Engineer: The surface this antibody Fv is to cover is a patch of strands and neighbouring loops on a DUF6265 domain-containing protein from Hyphomonas sp.

The target sequence is: MARLAAGLAALAAACSTTPEAAPAHPLGWLSGCWESEAGDYREIWSAPDHGYLFGYALALKEGAPVFFEQMRIDSGEMFVLSAYPAGKGPFPFPEYSVTGTSVVFANPDHDYPQMIAYAREGDRMSAAISLADGSKEQNFALRRCAG

The starting binder is: VH: QVQLQQSGAELVKPGASVKLSCKASGYFSTFTLFYWVKQRPGQGLEWIGEIFPVFGTTNFNEKFKSKATLTVDKSSSTAYMQLSSLTSEDSAVYYCTRIFASDYWGQGTLVTVSA VL: DIQMTQSPASLSVSVGETVTITCRASENIYNRLAWYQQKQGKSPQLLVYAASRLADGVPSRFSGSGSGTQYSLKINSLQSEDFGSYYCQHLYGDSSTFGGGTKLEIK

Folding the sequences together gives this model.
């Protein structure tokens, strides 16, 4: 019984050839463990599961945690990122745009951030937060976690 | 409010190349997609392609993949589209735009390809 | 690429009538659909995004609806300033496609 998930993944990988249509969740590229070059920031996203992605972020200073955040993406008519900084929230950020390798979530009524964005290229992920007009942008260059 | 200012009209010969510009007023987010749209006289709109400034990555309508090259200069908040090997079929108005909820369309640039 | 089939191609109507323009996508676009109005000689202007959300400053007589592969733009009680061309656009995945357009003319 527990082997159905492994078998389905193996069959998808074995049967998947180019030019396969996009059968996967549009944000499936977000999943995985992502860390900054310095190793002081990590962000983890689950694989899509029944239309949800669950995530968390951890910031370190001198090896000790100084900030954490939990997140969930819901896959209704449009995606909504719910942020729980330090366990507080939710602070919802509805989808503003999505491509095959990027997503922007926006809430213009929030103080800061008003936009949360992700973009992927290969084993690199870029994340950003900003105001709705894109000002006060802070960027986070991330890579796959080591090990 | 962001506004997009496009470069002026171009009159060019077949076989030449042209580089069109689209300057955003104010600041320039690395996560704001810019894309370009073609409209021939009396015709509909055609999506050409898009550029994502954070990586400089692009996606194209297959029809334009060998025709158009997209770049961005973050320091000047300017997106560029180069059109190569021009033919009369490339005579059109070209718009740049951004994918956000407000009116972020440029005014259009007329390109006329004439022998 | 996902194809967008827009109908009708043209429509002659009178002020005060109700108009419906439709777009069909060749595959599910998950409500990532925009509607634009274009007046002759002008840039397109966004009317609706995310299939049903009205852009800022757009009159409430405009409404968008639909899901999956079928989408509509409705204009209630047409005004003289509403004549022009209308386009749908999908914004799903790594590409985008406009519908062929609908020219809305005064009868």
């Amino acid at each position: 019984m527990a082997r159905l998930a492994a078998g389905l993944a193996a069959l998808a990988a074995a049967c998947s050839t180019t030019p396969e249509a996009a059968p996967a969740h549009p944000l499936g590229w977000l999943s995985g463990c992502w860390e900054s070059e310095a190793g002081d920031y990590r962000e983890i996203w689950s694989a899509p599961d029944h239309g949800y992605l669950f995530g968390y972020a951890l910031a370190l200073k001198e090896g000790a945690p100084v900030f954490f955040e939990q997140m969930r993406i819901d896959s209704g008519e449009m995606f909504v990122l719910s942020a729980y900084p330090a366990g507080k929230g939710p602070f919802p950020f509805p989808e503003y745009s999505v491509t095959g390798t990027s997503v922007v979530f926006a809430n213009p009524d929030h103080d800061y951030p008003q936009m949360i964005a992700y973009a992927r290229e290969g084993d690199r992920m870029s994340a950003a937060i900003s105001l709705a007009d894109g000002s006060k942008e802070q960027n986070f260059a991330l890579r796959r976690c080591a090990g | 409010q962001v506004q997009l200012q496009q470069s002026g009209a171009e009159l060019v010969k077949p076989g030449a190349s042209v580089k069109l510009s689209c300057k955003a007023s104010g600041y320039f987010s690395t996560f704001t997609l810019f894309y370009w749209v073609k409209q021939r006289p009396g015709q509909g709109l055609e999506w050409i392609g898009e550029i994502f400034p954070v990586f400089g990555t692009t996606n194209f309508n297959e029809k334009f993949k060998s025709k158009a090259t997209l770049t961005v200069d973050k320091s000047s908040s300017t997106a560029y589209m180069q059109l190569s090997s021009l033919t009369s079929e490339d005579s059109a108005v070209y718009y740049c735009t951004r994918i956000f909820a407000s009116d972020y369309w440029g005014q259009g640039t007329l390109v006329t390809v004439s022998a | 690429d996902i194809q967008m089939t827009q109908s009708p191609a043209s429509l002659s109507v009178s002020v005060g009538e109700t108009v419906t323009i439709t777009c069909r996508a060749s595959e599910n676009i998950y409500n990532r659909l925009a509607w634009y109005q274009q007046k002759q000689g002008k840039s397109p202007q966004l009317l609706v995004y995310a299939a049903s959300r009205l852009a800022d400053g757009v009159p409430s007589r405009f409404s968008g609806s639909g899901s999956g592969t079928q989408y509509s733009l409705k204009i209630n009680s047409l005004q003289s300033e509403d004549f022009g061309s209308y386009y749908c656009q999908h914004l799903y995945g790594d590409s985008s496609t406009f519908g062929g357009g609908t020219k809305l003319e005064i009868k």

How should I read the trials?

Analyst: Every structure and effect on binding is computed, not measured. Numbering runs sequentially along each chain. Each trial is compared with the working design, which changes only when a substitution improves on it.

Engineer: Is heavy-chain F55Y, in CDR-H2, a gain or a loss for binding?

Analyst: A predicted loss. It adds a hydroxyl to the ring, but neither version can be placed reliably on the target, so contacts offer no explanation. Phe55 stays.

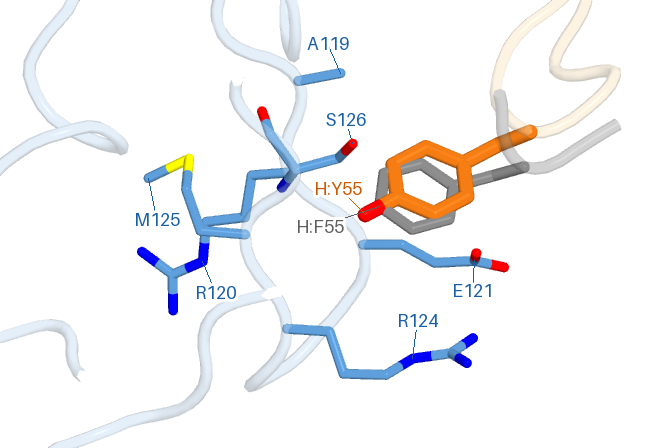
Heavy-chain F55Y by target Ala119 to Glu121 and Arg124 to Ser126, with the old side chain gray, the new one orange and the target's residues blue. Only one of the repeated predictions is pictured each time, with dashes for its possible hydrogen bonds; the discussion ignores those that don't recur across predictions.

Engineer: Does light-chain G93Y, in CDR-L3, leave affinity intact?

Analyst: Predicted affinity actually increases. With glycine, the binding position is uncertain. With tyrosine, the Fv finds a defined position, the ring resting against target Pro26 and Val98. A broad ring plausibly suits these nonpolar residues, where glycine has no side chain to offer. Tyr93 joins the working design.

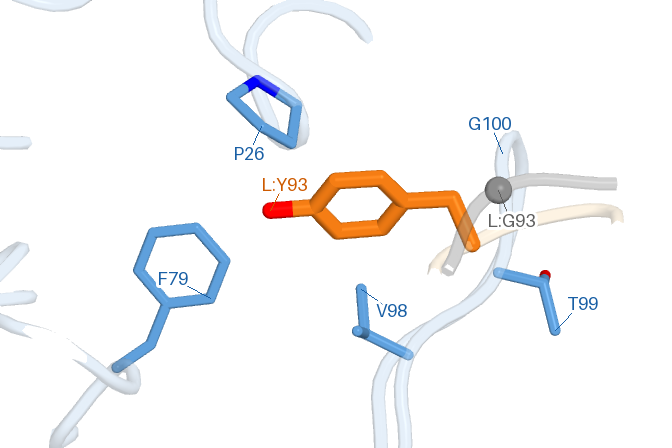
Light-chain G93Y with target Pro26, Phe79, Val98, Thr99 and Gly100.

Engineer: Does the light-chain R32V variant, in CDR-L1, lose affinity?

Analyst: Yes, a great deal, in the prediction. Arg32 forms a salt bridge with target Glu95, hydrogen-bonds to the backbone of Glu77 and lies against Met78. Short, uncharged valine cannot supply those polar bonds, and the Fv no longer has a dependable placement.

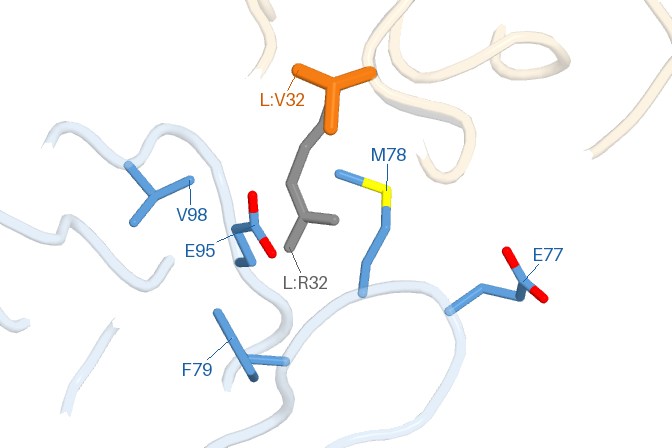
Light-chain R32V, laid onto the earlier design's pose, with target Glu77, Met78 and Glu95.

Engineer: Is light-chain R32A harmful or helpful?

Analyst: Very harmful, by the prediction. Again the binding position becomes uncertain. Since alanine fares badly too, the likely problem is the missing reach and charge of arginine, more than valine's branching. Arg32 stays.

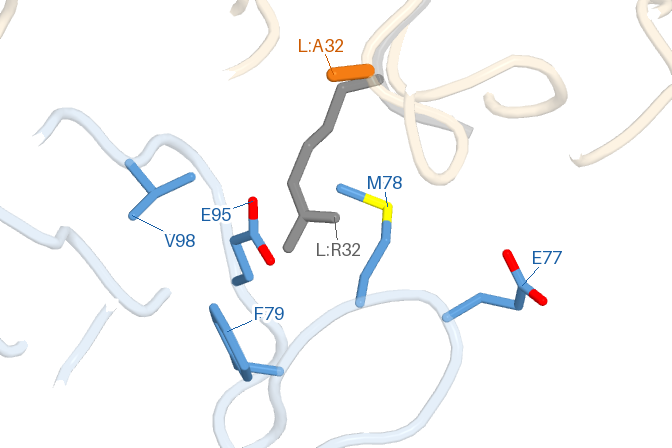
Light-chain R32A, laid onto the earlier design's pose, with target Glu77, Met78 and Glu95.

Engineer: Is heavy-chain F31H, in CDR-H1, a gain or a loss?

Analyst: A large predicted gain. Phe31 lies across target Ala117 to Ala119 and Ser126 to Ala128. Histidine keeps to Ala117, Ser126 and Ala128, and adds a hydrogen bond to Ser126. Heavy-chain Phe52 also gains contact with target Val104, and heavy-chain Val54 with target Ser126. The smaller, polar ring probably satisfies the serine while letting CDR-H2 settle closer. His31 joins Tyr93 in the working design.

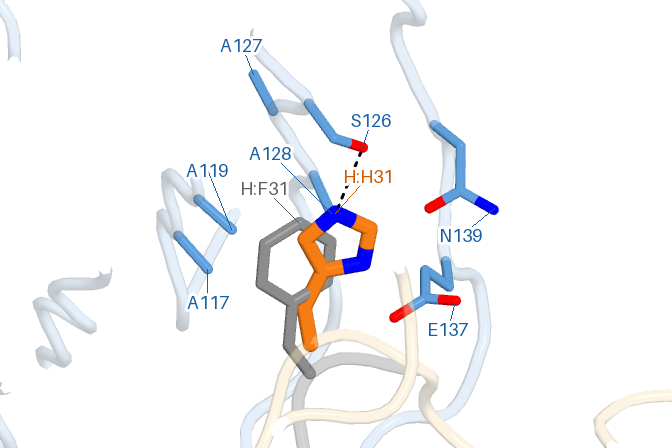
Heavy-chain F31H with target Ala117, Ala119, Ser126, Ala127 and Ala128.

Engineer: Does light-chain Y30K, in CDR-L1, leave affinity intact?

Analyst: No, predicted affinity drops. Tyr30 rests against target Glu77, whereas lysine only grazes Glu77 and Met78, forming no salt bridge. Added heavy-chain contacts with target Ala127 and Tyr96 do not compensate. A ring's flat face seems more useful here than a flexible opposite charge.

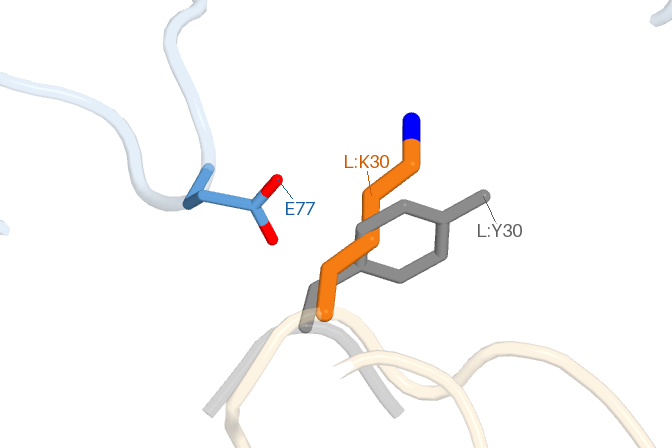
Light-chain Y30K beside target Glu77.

Engineer: Does the heavy-chain S102G variant, in CDR-H3, lose affinity?

Analyst: Yes, the modelled loss is large. This serine has no lasting contact with the target, and glycine merely brushes target Tyr96. Yet both recently gained CDR-H2 contacts, with target Val104 and Ser126, disappear. The effect may be indirect, through the shape of the loop.

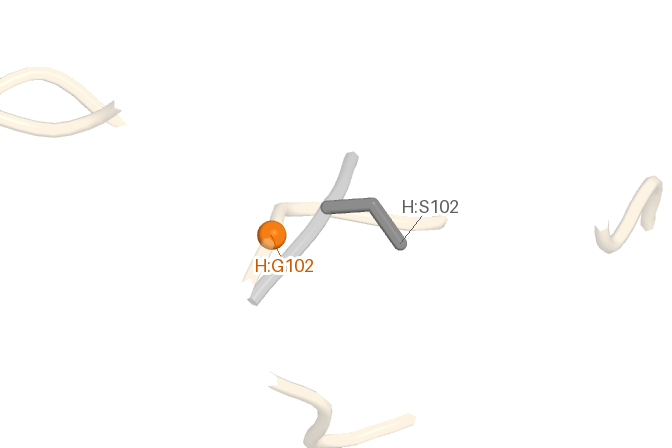
Heavy-chain S102G, with no target residue close enough to draw.

Engineer: Is heavy-chain F100Y, also in CDR-H3, harmful or helpful?

Analyst: It is predicted to be very harmful. Both rings lie against target Tyr96, and both residues hydrogen-bond to it through their backbone. Elsewhere, heavy-chain Thr30 gains a backbone hydrogen bond to target Glu137, but heavy-chain Leu33 leaves target Thr99 and those two CDR-H2 contacts go. Accommodating the hydroxyl may shift the heavy chain.

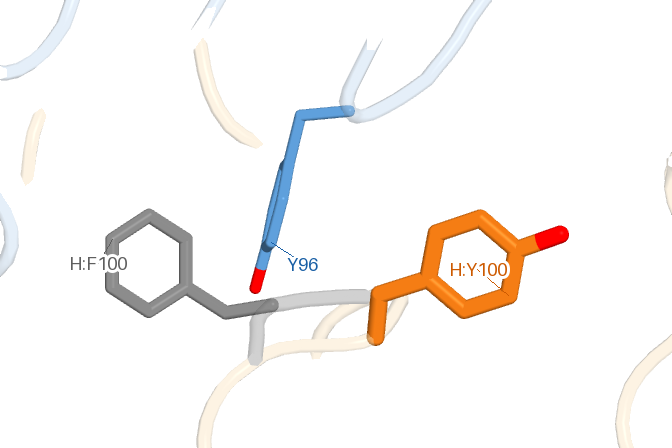
Heavy-chain F100Y with target Tyr96, the old binder laid onto the new pose.

Engineer: Is light-chain Y93N a gain or a loss?

Analyst: A large predicted loss. In the working design, Tyr93 sits against target Pro26 and Thr99, and its backbone hydrogen-bonds to that of Val98. Asparagine holds none of these, probably being too small and polar. A new hydrogen bond from light-chain Asn31 to target Glu77 does not rescue it.

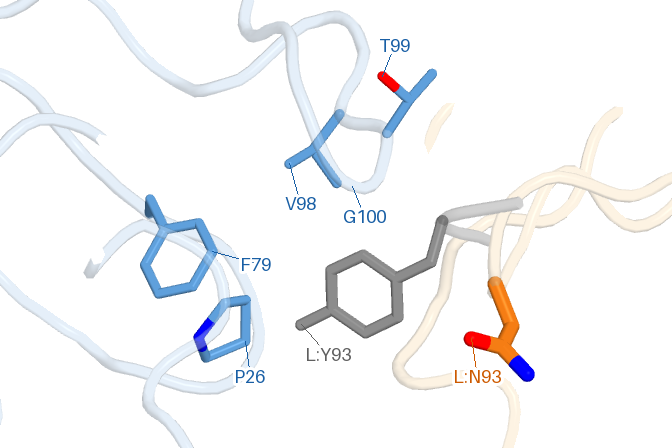
Light-chain Y93N with target Pro26, Val98 and Thr99.

Engineer: Does light-chain Y93L leave affinity intact?

Analyst: No, computed affinity drops sharply. Leucine keeps the backbone bond to target Val98 but loses Pro26 and Thr99, and the two CDR-H2 contacts also go. That bond and a nonpolar side chain appear insufficient without the ring's reach.

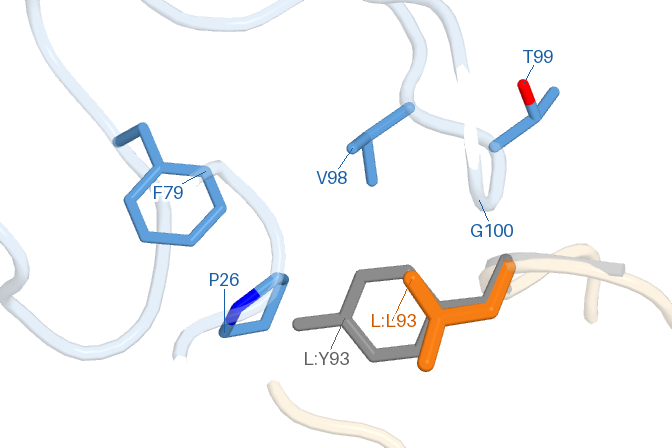
Light-chain Y93L with target Pro26, Val98 and Thr99.

Engineer: Does the heavy-chain I99Y variant, in CDR-H3, lose affinity?

Analyst: Yes, a lot, as modelled. Ile99 only skims target Tyr96 and Ser97. Tyrosine presses more fully on Tyr96, and heavy-chain His31 and Thr32 reach target Ala127 and Met115, but heavy-chain Phe52 loses target Val104. The extra bulk may buy local contact at the expense of overall fit.

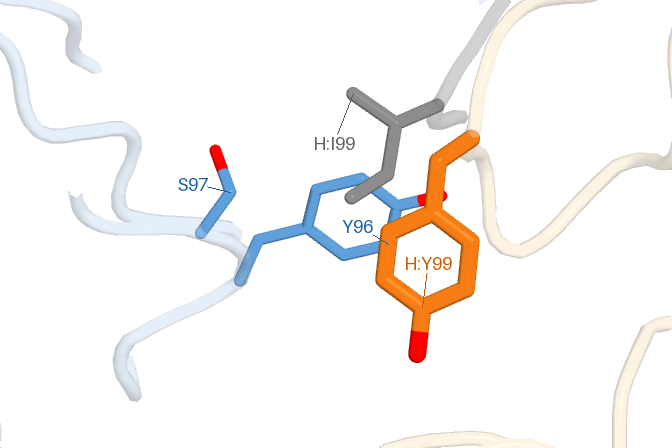
Heavy-chain I99Y with target Tyr96 and Ser97.

Engineer: Is heavy-chain F55L harmful or helpful?

Analyst: Very harmful, the prediction says. Phe55 now spreads over target Ala119, Arg120, Glu121, Arg124 and Ser126. With leucine, the Fv cannot be placed with any certainty. Given the earlier tyrosine result, this spot seems to prefer a flat ring without a hydroxyl.

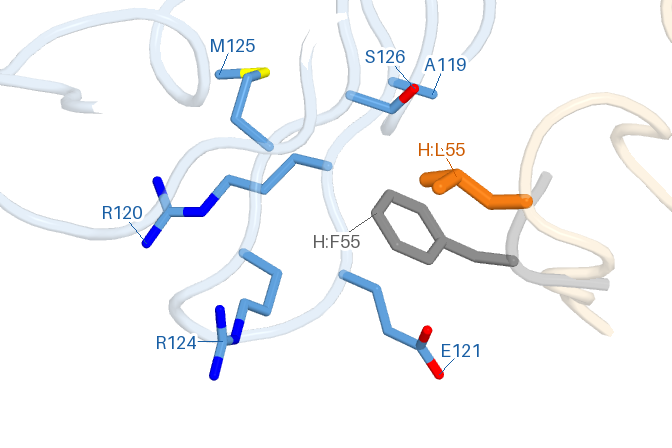
Heavy-chain F55L with target Ala119, Arg120, Glu121, Arg124 and Ser126.

Engineer: Is heavy-chain T30L, in CDR-H1, a gain or a loss?

Analyst: A large computed loss. Thr30 lightly meets target Glu137 and Asn139, while leucine just brushes Glu137. Heavy-chain Phe52 loses target Val104, though contacts appear with target Tyr96 and Pro94. A greasy side chain may suit this polar edge poorly, but such faint contacts hardly explain the size of the drop.

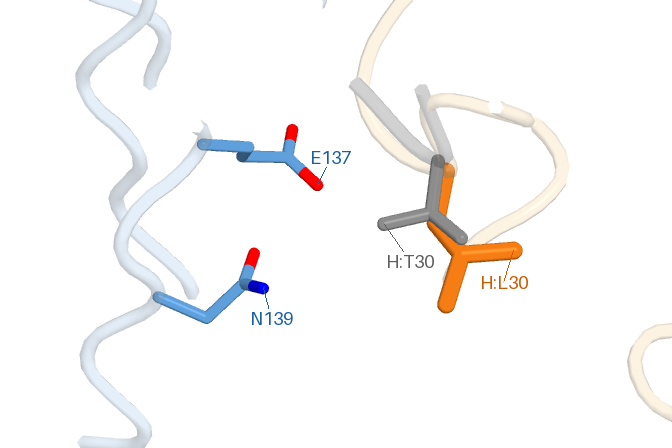
Heavy-chain T30L with target Glu137 and Asn139.

Engineer: Does heavy-chain S102I leave affinity intact?

Analyst: No, predicted affinity falls steeply. Where serine makes no lasting contact, isoleucine scarcely reaches target Tyr96. Despite gains at target Ala127 and Met115, the same two CDR-H2 contacts vanish as with glycine. Smaller and larger replacements both fare badly, suggesting that serine supports the loop's conformation.

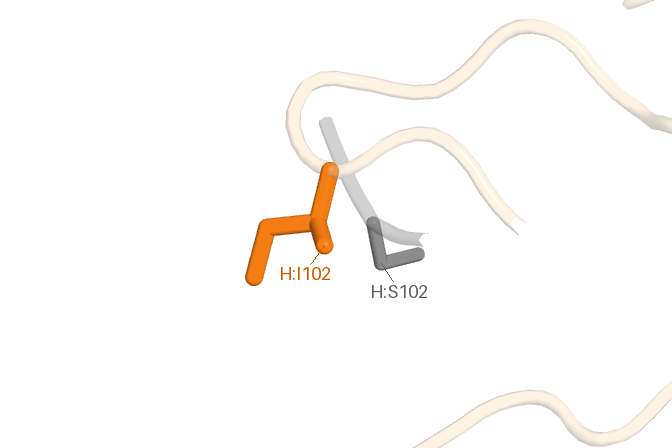
Heavy-chain S102I, with no target residue near enough to show.

Engineer: Does the heavy-chain R98Y variant, at the base of CDR-H3, lose affinity?

Analyst: Yes, the predicted loss is large. Arg98 just reaches target Asp133, and tyrosine keeps no hold on the target. Heavy-chain Phe100 picks up target Gly134, among other gains, but the heavy-chain contacts with target Thr99, Val104 and Ser126 from Leu33, Phe52 and Val54 go. Arginine may brace the loop and complement the nearby negative charge.

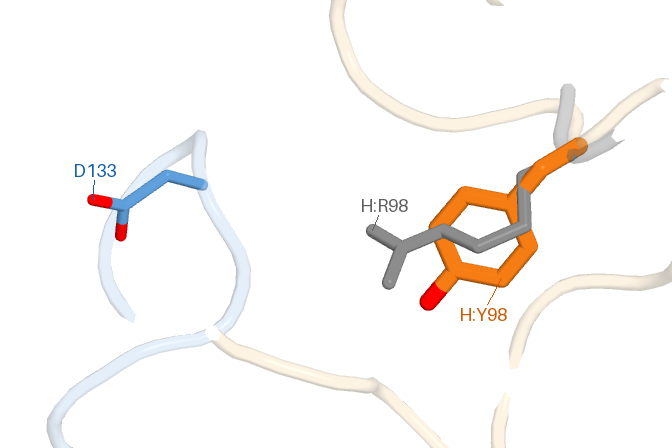
Heavy-chain R98Y near target Asp133.

Engineer: Is light-chain Y93Q harmful or helpful?

Analyst: It is predicted to do considerable harm. Glutamine only grazes target Val98 and Thr99, losing Pro26 and the backbone bond. Heavy-chain His31 gains a hydrogen bond to the target's Ser126 backbone, but Leu33, Phe52 and Val54 lose the same contacts as in the previous trial. Length apparently cannot replace a ring.

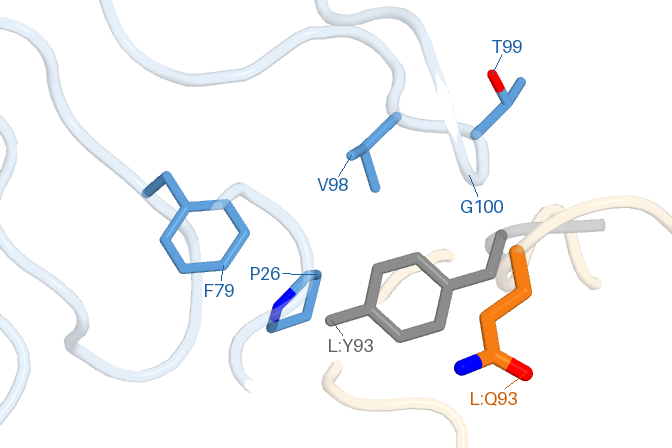
Light-chain Y93Q with target Pro26, Val98 and Thr99.

Engineer: Is light-chain Y49L, in the framework, a gain or a loss?

Analyst: A large modelled loss. Tyr49 lies against target Tyr96, which leucine hardly reaches. Light-chain Arg53 gains a hydrogen bond to the target's Glu95 backbone, but those same heavy-chain contacts disappear. This framework ring probably helps seat the whole Fv.

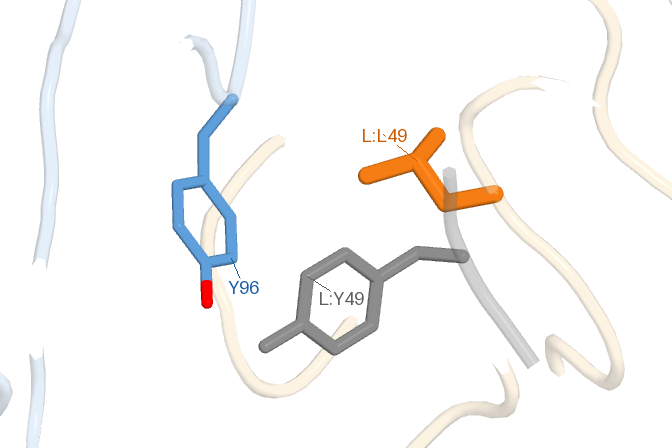
Light-chain Y49L beside target Tyr96.

Engineer: Which design comes out best overall?

Analyst: The one carrying light-chain G93Y + heavy-chain F31H. It is predicted to bind far better than the start, with a well-defined interface.

Its sequence is: VH: QVQLQQSGAELVKPGASVKLSCKASGYFSTHTLFYWVKQRPGQGLEWIGEIFPVFGTTNFNEKFKSKATLTVDKSSSTAYMQLSSLTSEDSAVYYCTRIFASDYWGQGTLVTVSA VL: DIQMTQSPASLSVSVGETVTITCRASENIYNRLAWYQQKQGKSPQLLVYAASRLADGVPSRFSGSGSGTQYSLKINSLQSEDFGSYYCQHLYYDSSTFGGGTKLEIK

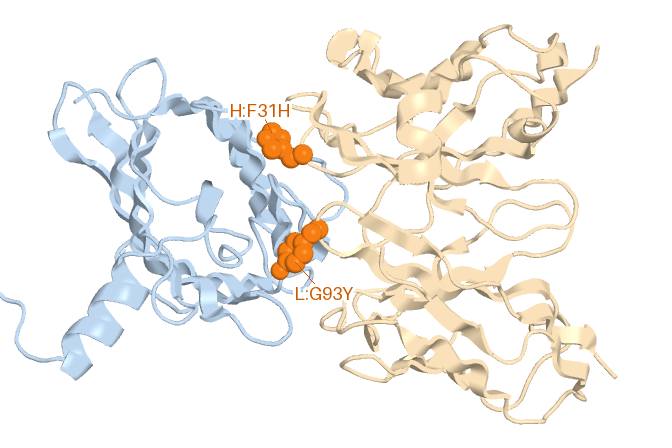
The whole final complex, target pale blue and binder pale orange, with side chains that differ from the start as orange spheres.

Engineer: So what does this target want from a binder?

Analyst: The predictions favor rings at particular spots. On the light chain, that means Tyr93 against target Pro26 and Thr99, Tyr30 against Glu77, and Tyr49 against Tyr96. Light-chain Arg32 supplies the long, positive side chain that pairs with target Glu95 and bonds to the Glu77 backbone.

On the heavy chain, they favor His31 as a small polar ring bonding to target Ser126, Phe55 across the strands around Ala119 and Arg124, and Phe100 against Tyr96. Loss of the contact between heavy-chain Phe52 and target Val104 accompanies many of the large drops.

They disfavor trading the interface rings for aliphatic or flexible polar side chains, removing light-chain Arg32, and adding hydroxyls to heavy-chain Phe55 or Phe100. They also favor keeping heavy-chain Thr30, Arg98, Ile99 and Ser102: these make little direct contact, yet every replacement tried lowers predicted binding sharply, even when new contacts appear.